# Side-chain substitutions in a minibinder against a carboxymuconolactone decarboxylase-like protein

The target was a bacterial carboxymuconolactone decarboxylase-like domain-containing protein.

Target sequence: MNNDDLYQKGMEIRRTLHGEASFKKSNTVTYGDPLMTNFIKVATTSVFGALWARPGLDLKTRALVVMISDACTGQEAELHIHMIFALKQGWTQEEISEVLLQLMGYIGAPKIREAMLIAVKVFAEYEASLKSAKKSKKATKKTVKKSGKKALK

Starting binder sequence: GLTLEELIERLATAYATADEDSKVRASTRVSKIVDENETIDEKLEAVARFASTKESDDDVLLIFYHALKAIPDSPVDQVFESALEFMNERHQ

A model of the two together, with the target as the first chain:
């Protein structure tokens, strides 16, 4: 597989892990500055295309591995992102909590305290995003002018 | 109306062409708004109120660009929807 093939595979993997909207934000806002162009091109090719696409583990398992790496190394912004990947791949909040608790015995309470505080934020945000998606699909949103204030109309 | 793809292009263009002072002011004010509100609905309502004070489309787009930067990725669909709805209503 050449670099162009790896890049395209990496883009597909990033889209899968992020979901469509987060993927668009990632490309437009997160990596939209010219300074980041080469970084994301190389990372998409060499990390996502070359590593994440390997057959020996599925995406769900790989997402947990990188989340664990972030927790162990204190990479807070990356932990936030990769915990969302793990949730989207089907890890439950309970399972993620047990993973973090398990790590406390090996990397120490201070790092895991920080990781769990991040998890509190991520879990709340993720639940809110699922709730908003349900609300949007009900179409009661399109009857916004129907609220009790329809009387002023 | 405006499609999501058109919105994304306009957000990127508005950021790329804005002067540095405008970027700093939008970033500072949007970050404060996001920090002062707890729920995603409250954050987006406050962002929209700030955007409604602006006459220029470029200033509005710059505000929503910084909302995308300041609000975590989990509710990103809601931020795009809010921006799209705001811009479409503005141009009715």
């Amino acid at each position: 597989m050449n670099n162009d093939d790896l890049y395209q595979k990496g883009m597909e993997i990033r889209r899968t892990l992020h979901g469509e909207a987060s993927f668009k934000k990632s490309n437009t806002v997160t990596y939209g500055d010219p300074l980041m162009t080469n970084f994301i091109k190389v990372a998409t090719t060499s990390v996502f295309g070359a590593l994440w696409a390997r057959p020996g583990l599925d995406l769900k398992t790989r997402a947990l591995v990188v989340m664990i790496s972030d927790a162990c190394t204190g990479q807070e912004a990356e932990l936030h992102i990769h915990m969302i990947f793990a949730l989207k791949q089907g890890w439950t909040q309970e399972e993620i909590s047990e993973v973090l608790l398990q790590l406390m015995g090996y990397i120490g309470a201070p790092k895991i305290r920080e990781a769990m505080l991040i998890a509190v934020k991520v879990f709340a945000e993720y639940e809110a995003s699922l709730k908003s998606a349900k609300k949007s699909k009900k179409a009661t949103k399109k009857t916004v002018k129907k609220s009790g204030k329809k009387a002023l109309k | 109306g405006l499609t999501l793809e058109e919105l994304i292009e306009r957000l990127a263009t508005a950021y790329a062409t804005a002067d540095e002072d405008s970027k700093v002011r939008a970033s500072t004010r949007v970050s404060k708004i996001v920090d002062e509100n707890e729920t995603i609905d409250e954050k987006l309502e406050a962002v929209a109120r700030f955007a409604s004070t602006k006459e220029s489309d470029d200033d509005v787009l710059l505000i929503f660009y910084h909302a995308l930067k300041a609000i975590p990725d989990s509710p990103v669909d809601q931020v795009f929807e809010s921006a799209l709805e705001f811009m479409n209503e503005r141009h009715q």

All structures and binding effects described here were computed, and none should be taken as an experimental measurement.

## Helix 1 and the binder's loops

The first candidate combined E5Y and S74L and was predicted to weaken binding. In the starting binder, Glu5 on helix 1 formed a salt bridge with target Lys24, while Ser74, in the loop between helices 4 and 5, rested against target Glu125. Tyrosine removed the charge and leucine added nonpolar bulk to the loop. The candidate had no reliable modelled pose, and either substitution could have been responsible. The starting design was retained.

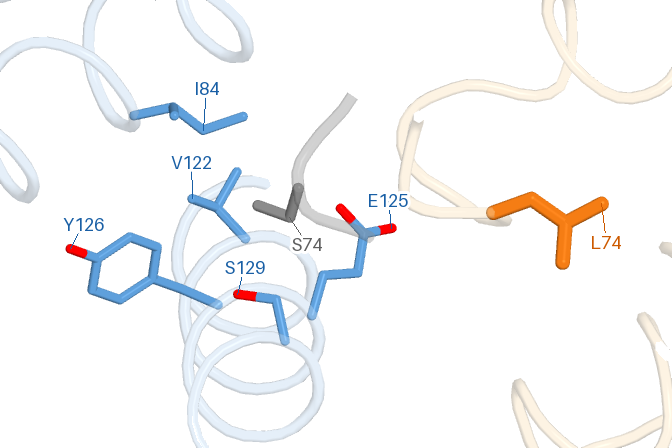
S74L is overlaid on the earlier design's pose near target Glu125, Tyr126 and Ser129, with the old side chain gray, the new one orange and target residues blue. Each close-up shows one of several predicted models, with close polar atoms joined by dashes; the text goes by what most predictions agree on, which may be fewer bonds.

P75D, in the same loop, was predicted to strengthen binding. Binder Pro75 had only grazed target Ser129, whereas Asp75 made a hydrogen bond to target Ser136, whose hydroxyl suited a carboxylate partner. The binder also shifted, bringing its Leu11 and Leu68 against target Thr28 and its Ala12 against target Gly32, while giving up contacts that included its Glu5 salt bridge. Both the new bond and the new seating may have helped. This candidate became the best design so far.

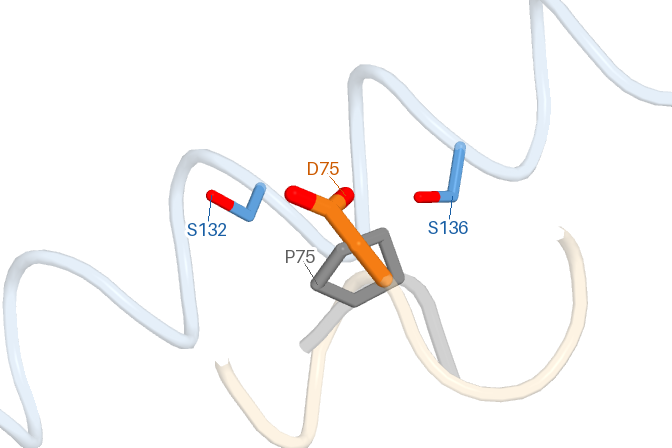
P75D is shown near target Ser132 and Ser136, with the old binder superimposed on the new pose.

K54Q left predicted binding essentially unchanged. Neither lysine nor glutamine at this binder loop position kept a steady contact with the target, so the lost charge probably mattered little to the interface. Lys54 was kept.

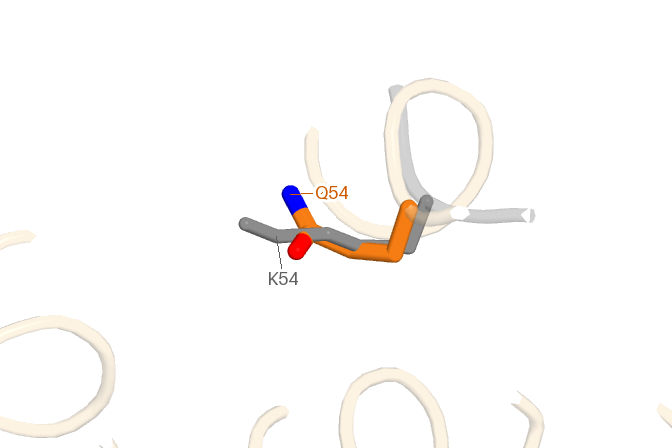
K54Q is shown with no target residue near enough to be drawn.

Together, A12L and I71L were predicted to weaken binding. On helix 1, Leu12 reached target Thr28 in addition to Gly32, and loop residue 71 kept its backbone hydrogen bond to target Lys25. The pose moved, however. Although binder Ser74 gained a backbone hydrogen bond to target Ser132, binder Asp73, Asp77 and Gln78 lost their respective interactions with target Ser22, Lys24 and Ser136. Extra local packing may thus have come at a cost elsewhere. Neither substitution was tested alone or carried forward.

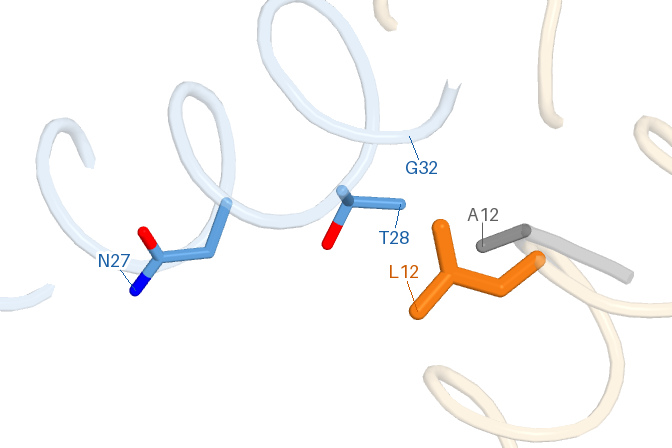
A12L is shown beside target Asn27, Thr28 and Gly32.

## Helix 4 and the surrounding positions

L68E was predicted to weaken binding greatly and was rejected. Leu68, on binder helix 4, had lain against target Thr28 while its backbone formed a hydrogen bond with target Lys25. The glutamate variant could not be placed with confidence. A likely reason was the cost of stripping water from a carboxylate at a site suited to nonpolar packing.

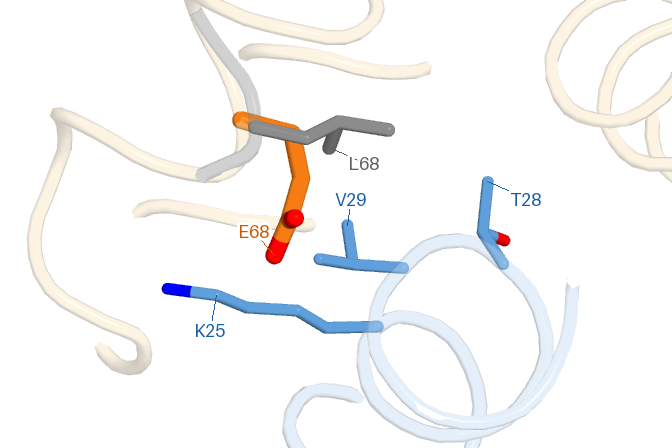
L68E is overlaid on the earlier design's pose beside target Lys25, Thr28 and Val29.

The loop substitutions S74L and D75H sharply weakened predicted binding. In the best design so far, Ser74 touched target Ser129 and Ala133 and hydrogen-bonded to target Ser132, while binder Asp75 bonded to target Ser136. Leucine had no hydroxyl to offer, and histidine replaced a compact carboxylate with a ring. Small polar residues seemed a better match for this serine-rich surface, but no dependable pose emerged and the two effects could not be separated. Both substitutions were dropped.

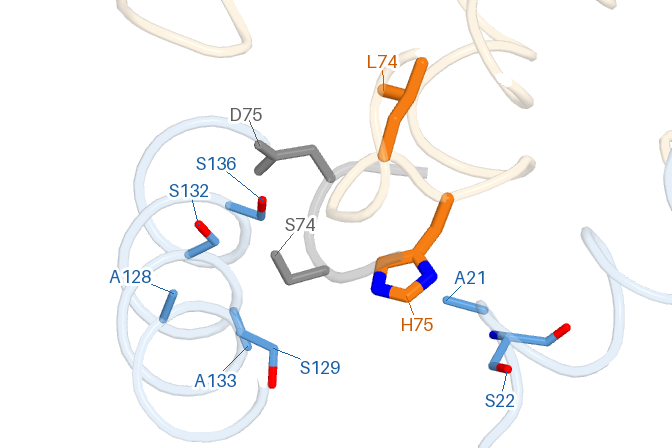
S74L and D75H are overlaid on the earlier design's pose near target residues including Ser129, Ser132, Ala133 and Ser136.

With T39D and E89D, predicted binding stayed about the same. Thr39, in a binder loop, had only brushed target Lys135, and Glu89 on binder helix 5 had no lasting partner. Neither aspartate engaged the target steadily, consistent with positions outside the main interface. The pair was not adopted.

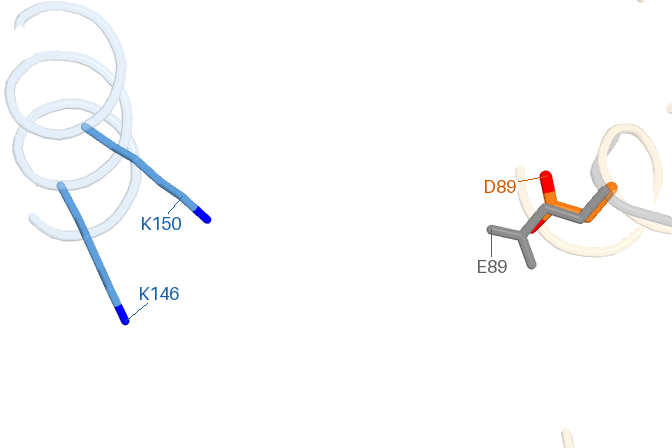
E89D is shown with target Lys146 and Lys150.

Y65V, on helix 4, was predicted to weaken binding. Binder Tyr65 had covered target Thr28 and Val29 and made a hydrogen bond to the backbone of Val29. Valine scarcely reached either residue, the pose shifted, and binder Asp73 lost a hydrogen bond to target Ser22. Hydrophobic character without the reach of the ring was apparently insufficient, and tyrosine stayed.

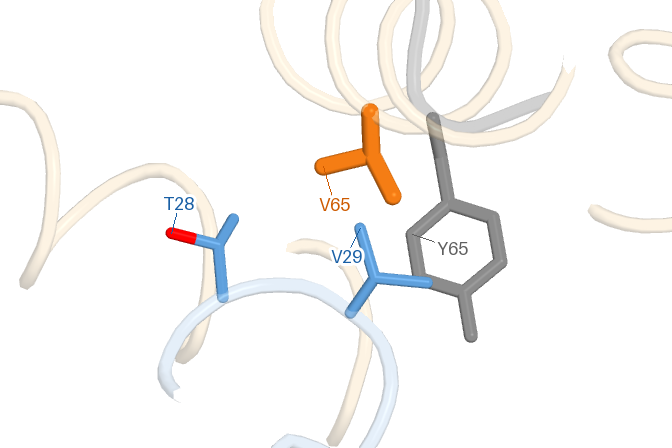
Y65V is shown opposite target Thr28 and Val29.

At the same position, Y65Q was predicted to weaken binding severely. Glutamine was longer than valine and could form hydrogen bonds, but its flexible, polar side chain was probably a poor replacement for a flat ring against target Thr28 and Val29. The candidate had no trustworthy pose and was set aside.

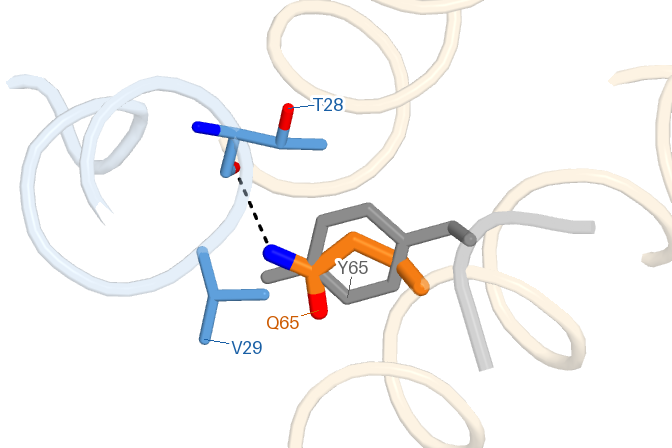
Y65Q is shown with target Thr28 and Val29.

Combining I8K with Y65T also weakened predicted binding by a large margin. Binder Ile8, on helix 1, and Tyr65 had both leaned on target Thr28. Lysine brought a charge to this patch and threonine removed the ring, so either could have spoiled the packing. The binder's placement became uncertain, and neither substitution was kept.

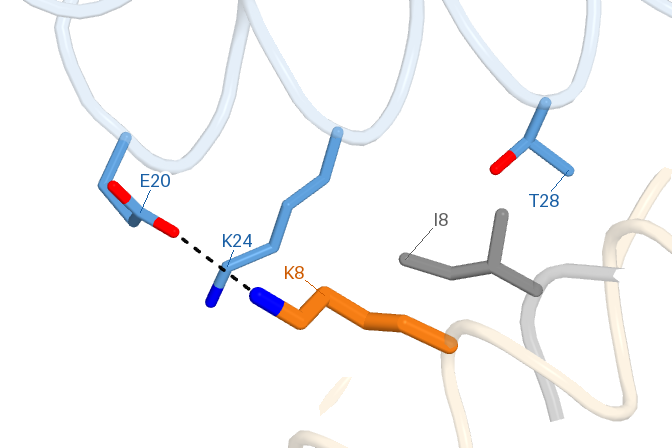
I8K is shown near target Glu20, Lys24 and Thr28.

## The face against target Glu20 to Val29

The candidate carrying L4W and D77Y was predicted to bind far more weakly. Leu4 on binder helix 1 had made only slight contact with target Lys24, whereas Asp77 on helix 5 formed a salt bridge with it. The substitutions removed that charge pairing and may have crowded the lysine with large rings, though without a reliable pose the cause remained unresolved. The best design so far still carried only P75D.

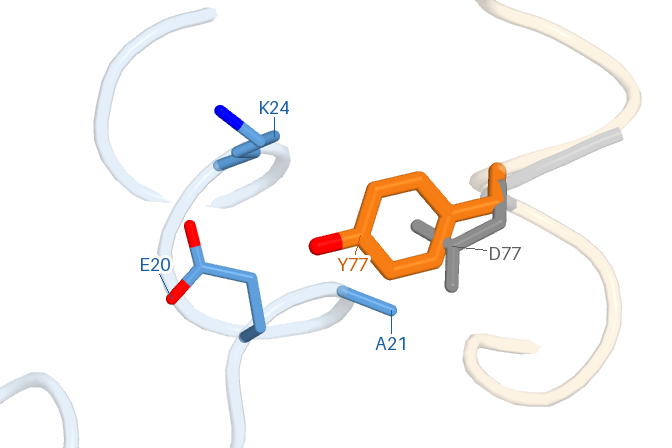
D77Y is shown beside target Glu20, Ala21 and Lys24.

Y65F and L68V, both on helix 4, were together predicted to strengthen binding. Phe65 gave up the tyrosine's hydrogen bond but still covered target Thr28 and Val29, suggesting that the ring mattered more than the hydroxyl. Val68 preserved the backbone bond to target Lys25 and fitted against both Lys25 and Thr28. Elsewhere, binder Lys69 gained a backbone bond to target Lys25, and binder Asp41 a hydrogen bond to target Thr143. Neither substitution could be credited alone, and both were carried forward.

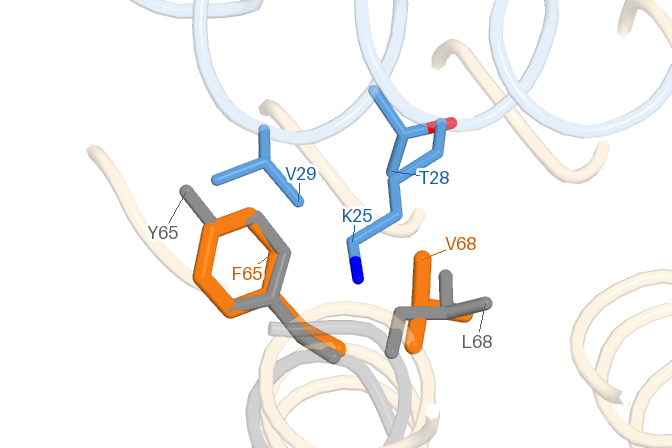
Y65F and L68V are shown against target Lys25, Thr28 and Val29.

On that background, L4D was predicted to strengthen binding. Binder Leu4 by then rested against target Lys24. Aspartate kept this contact and added a salt bridge to the lysine, while binder Val76 regained a contact with target Lys25 lost in the preceding step. Asp4 also lay near the negative charge of target Glu20, but the attraction appeared to outweigh the repulsion. The substitution joined the best design so far.

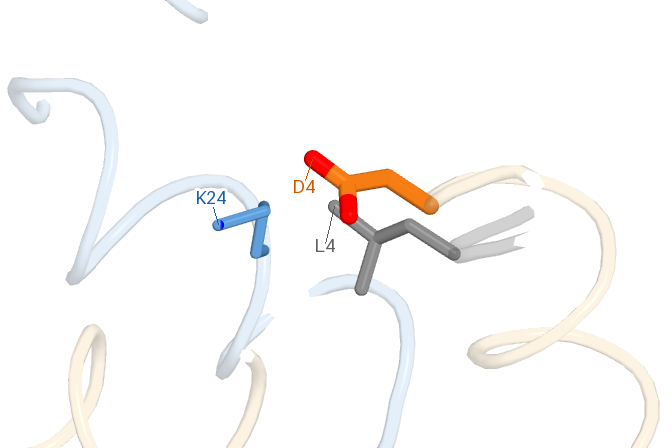
L4D is shown next to target Lys24.

The helix 5 pair D77L and F80Y strengthened predicted binding further. Leu77 exchanged the salt bridge with target Lys24 for packing across target Glu20, Ala21 and Lys24, a reminder that charged residues also offer nonpolar carbon surface. Binder Phe80 had lain against target Lys24 and Lys25. Tyr80 stayed against Lys24 and formed hydrogen bonds to the backbone of both lysines and to target Thr28.

These gains apparently outweighed losses elsewhere, including the hydrogen bonds from binder Asp73 and Gln78 to target Ser22 and Ser136, respectively. Both substitutions were retained, although their separate contributions were unknown.

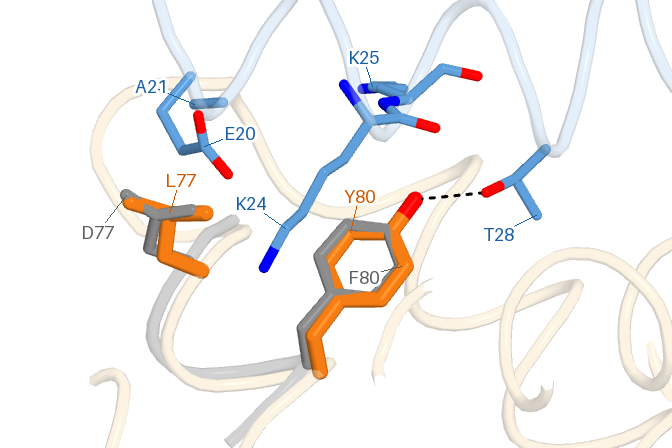
D77L and F80Y are shown with target Glu20, Ala21, Lys24, Lys25 and Thr28.

## Helix 4 and the adjoining loop

F65S was predicted to weaken binding. Where the binder's ring had spanned target Thr28 and Val29, serine made only glancing contact with Val29. Binder Asp4, Ile8 and Ala12 also lost their packing against target Lys24, Thr28 and Gly32, respectively, suggesting that the ring helped seat helix 1. Phe65 remained.

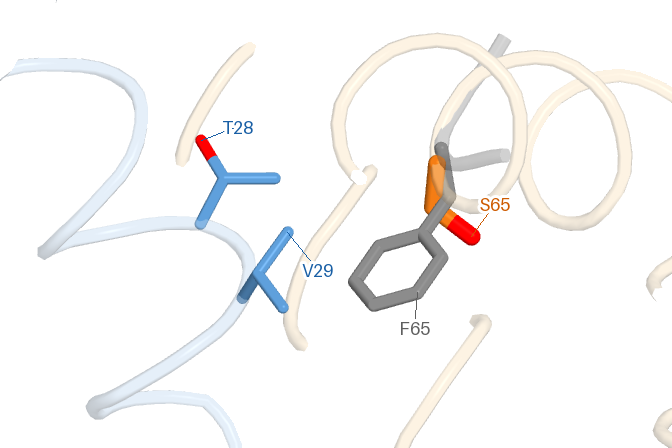
F65S is shown facing target Thr28 and Val29.

S74Q made little difference to predicted binding. Glutamine lay against target Ser132, as the binder's serine had by this stage, so the loop seemed to tolerate a longer polar residue. Binder Asp75 lost its hydrogen bond to target Ser136, and the contacts did not explain why this cost so little. Ser74 was kept.

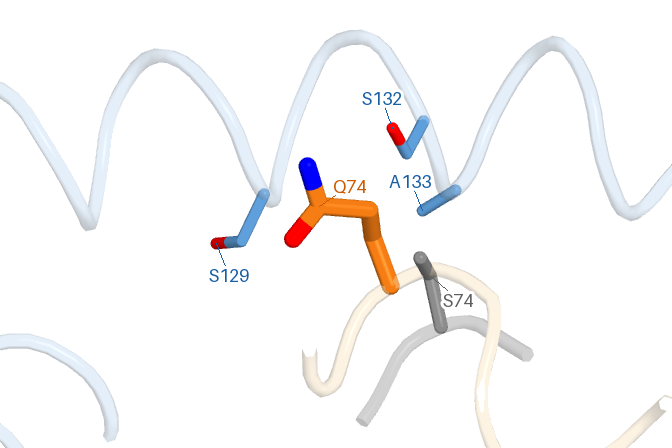
S74Q is shown near target Ser129, Ser132 and Ala133.

A67F, on helix 4, was predicted to leave binding much as it was. Neither alanine nor phenylalanine made steady contact with the target. Binder Val68 lost its packing on target Lys25 and Thr28, and binder Lys69 its backbone bond to Lys25, yet the outcome did not reflect these losses. The substitution was not adopted.

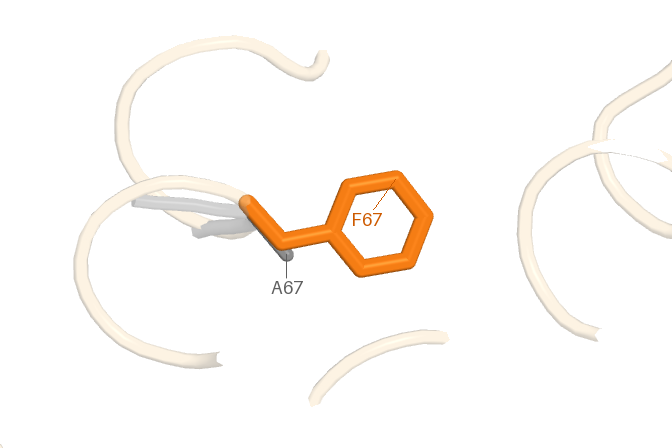
A67F is shown with no target residue within drawing distance.

## The assembled interface

The best design overall was the candidate that added D77L and F80Y to P75D, Y65F, L68V and L4D. It was predicted to bind far more strongly than the starting design, and its interface was modelled with confidence.

Final binder sequence: GLTDEELIERLATAYATADEDSKVRASTRVSKIVDENETIDEKLEAVARFASTKESDDDVLLIFFHAVKAIPDSDVLQVYESALEFMNERHQ

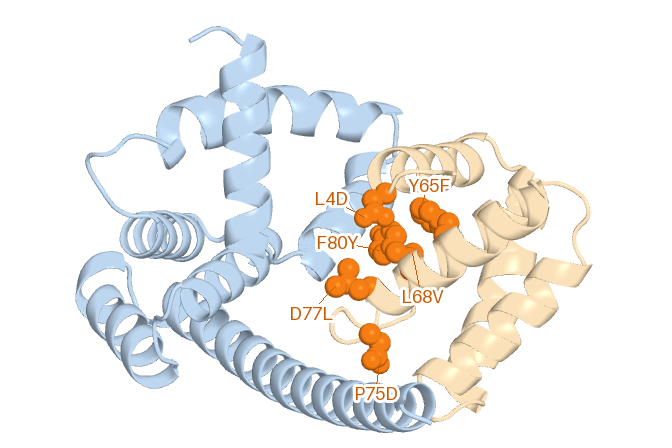
The whole final complex is shown with the target pale blue, the binder pale orange and the side chains that differ from the start as orange spheres.

The predictions favored a binder that packed closely along the helical target surface from Glu20 to Pro34. This called for an aromatic ring at binder position 65, aliphatic side chains at 8, 11 and 68 around target Thr28, and probably a small residue at 12 opposite target Gly32. Target Lys24 was best served by aspartate at binder position 4, together with the pairing of leucine at 77 and a hydrogen-bonding tyrosine at 80. Target Lys25 was held by the backbone of binder residues 68, 69 and 71 and by a salt bridge from Asp73. At target Ser132 and Ser136, the predictions favored a polar binder loop, with serine or glutamine at 74 and aspartate at 75.

The clearest changes to avoid were removing the ring at 65 and placing a negative charge at 68. Lysine at 8, leucine at 12 or 74, histidine at 75 and large aromatics at 4 and 77 also appeared in candidates with weaker predicted binding, but each was tested only alongside another substitution.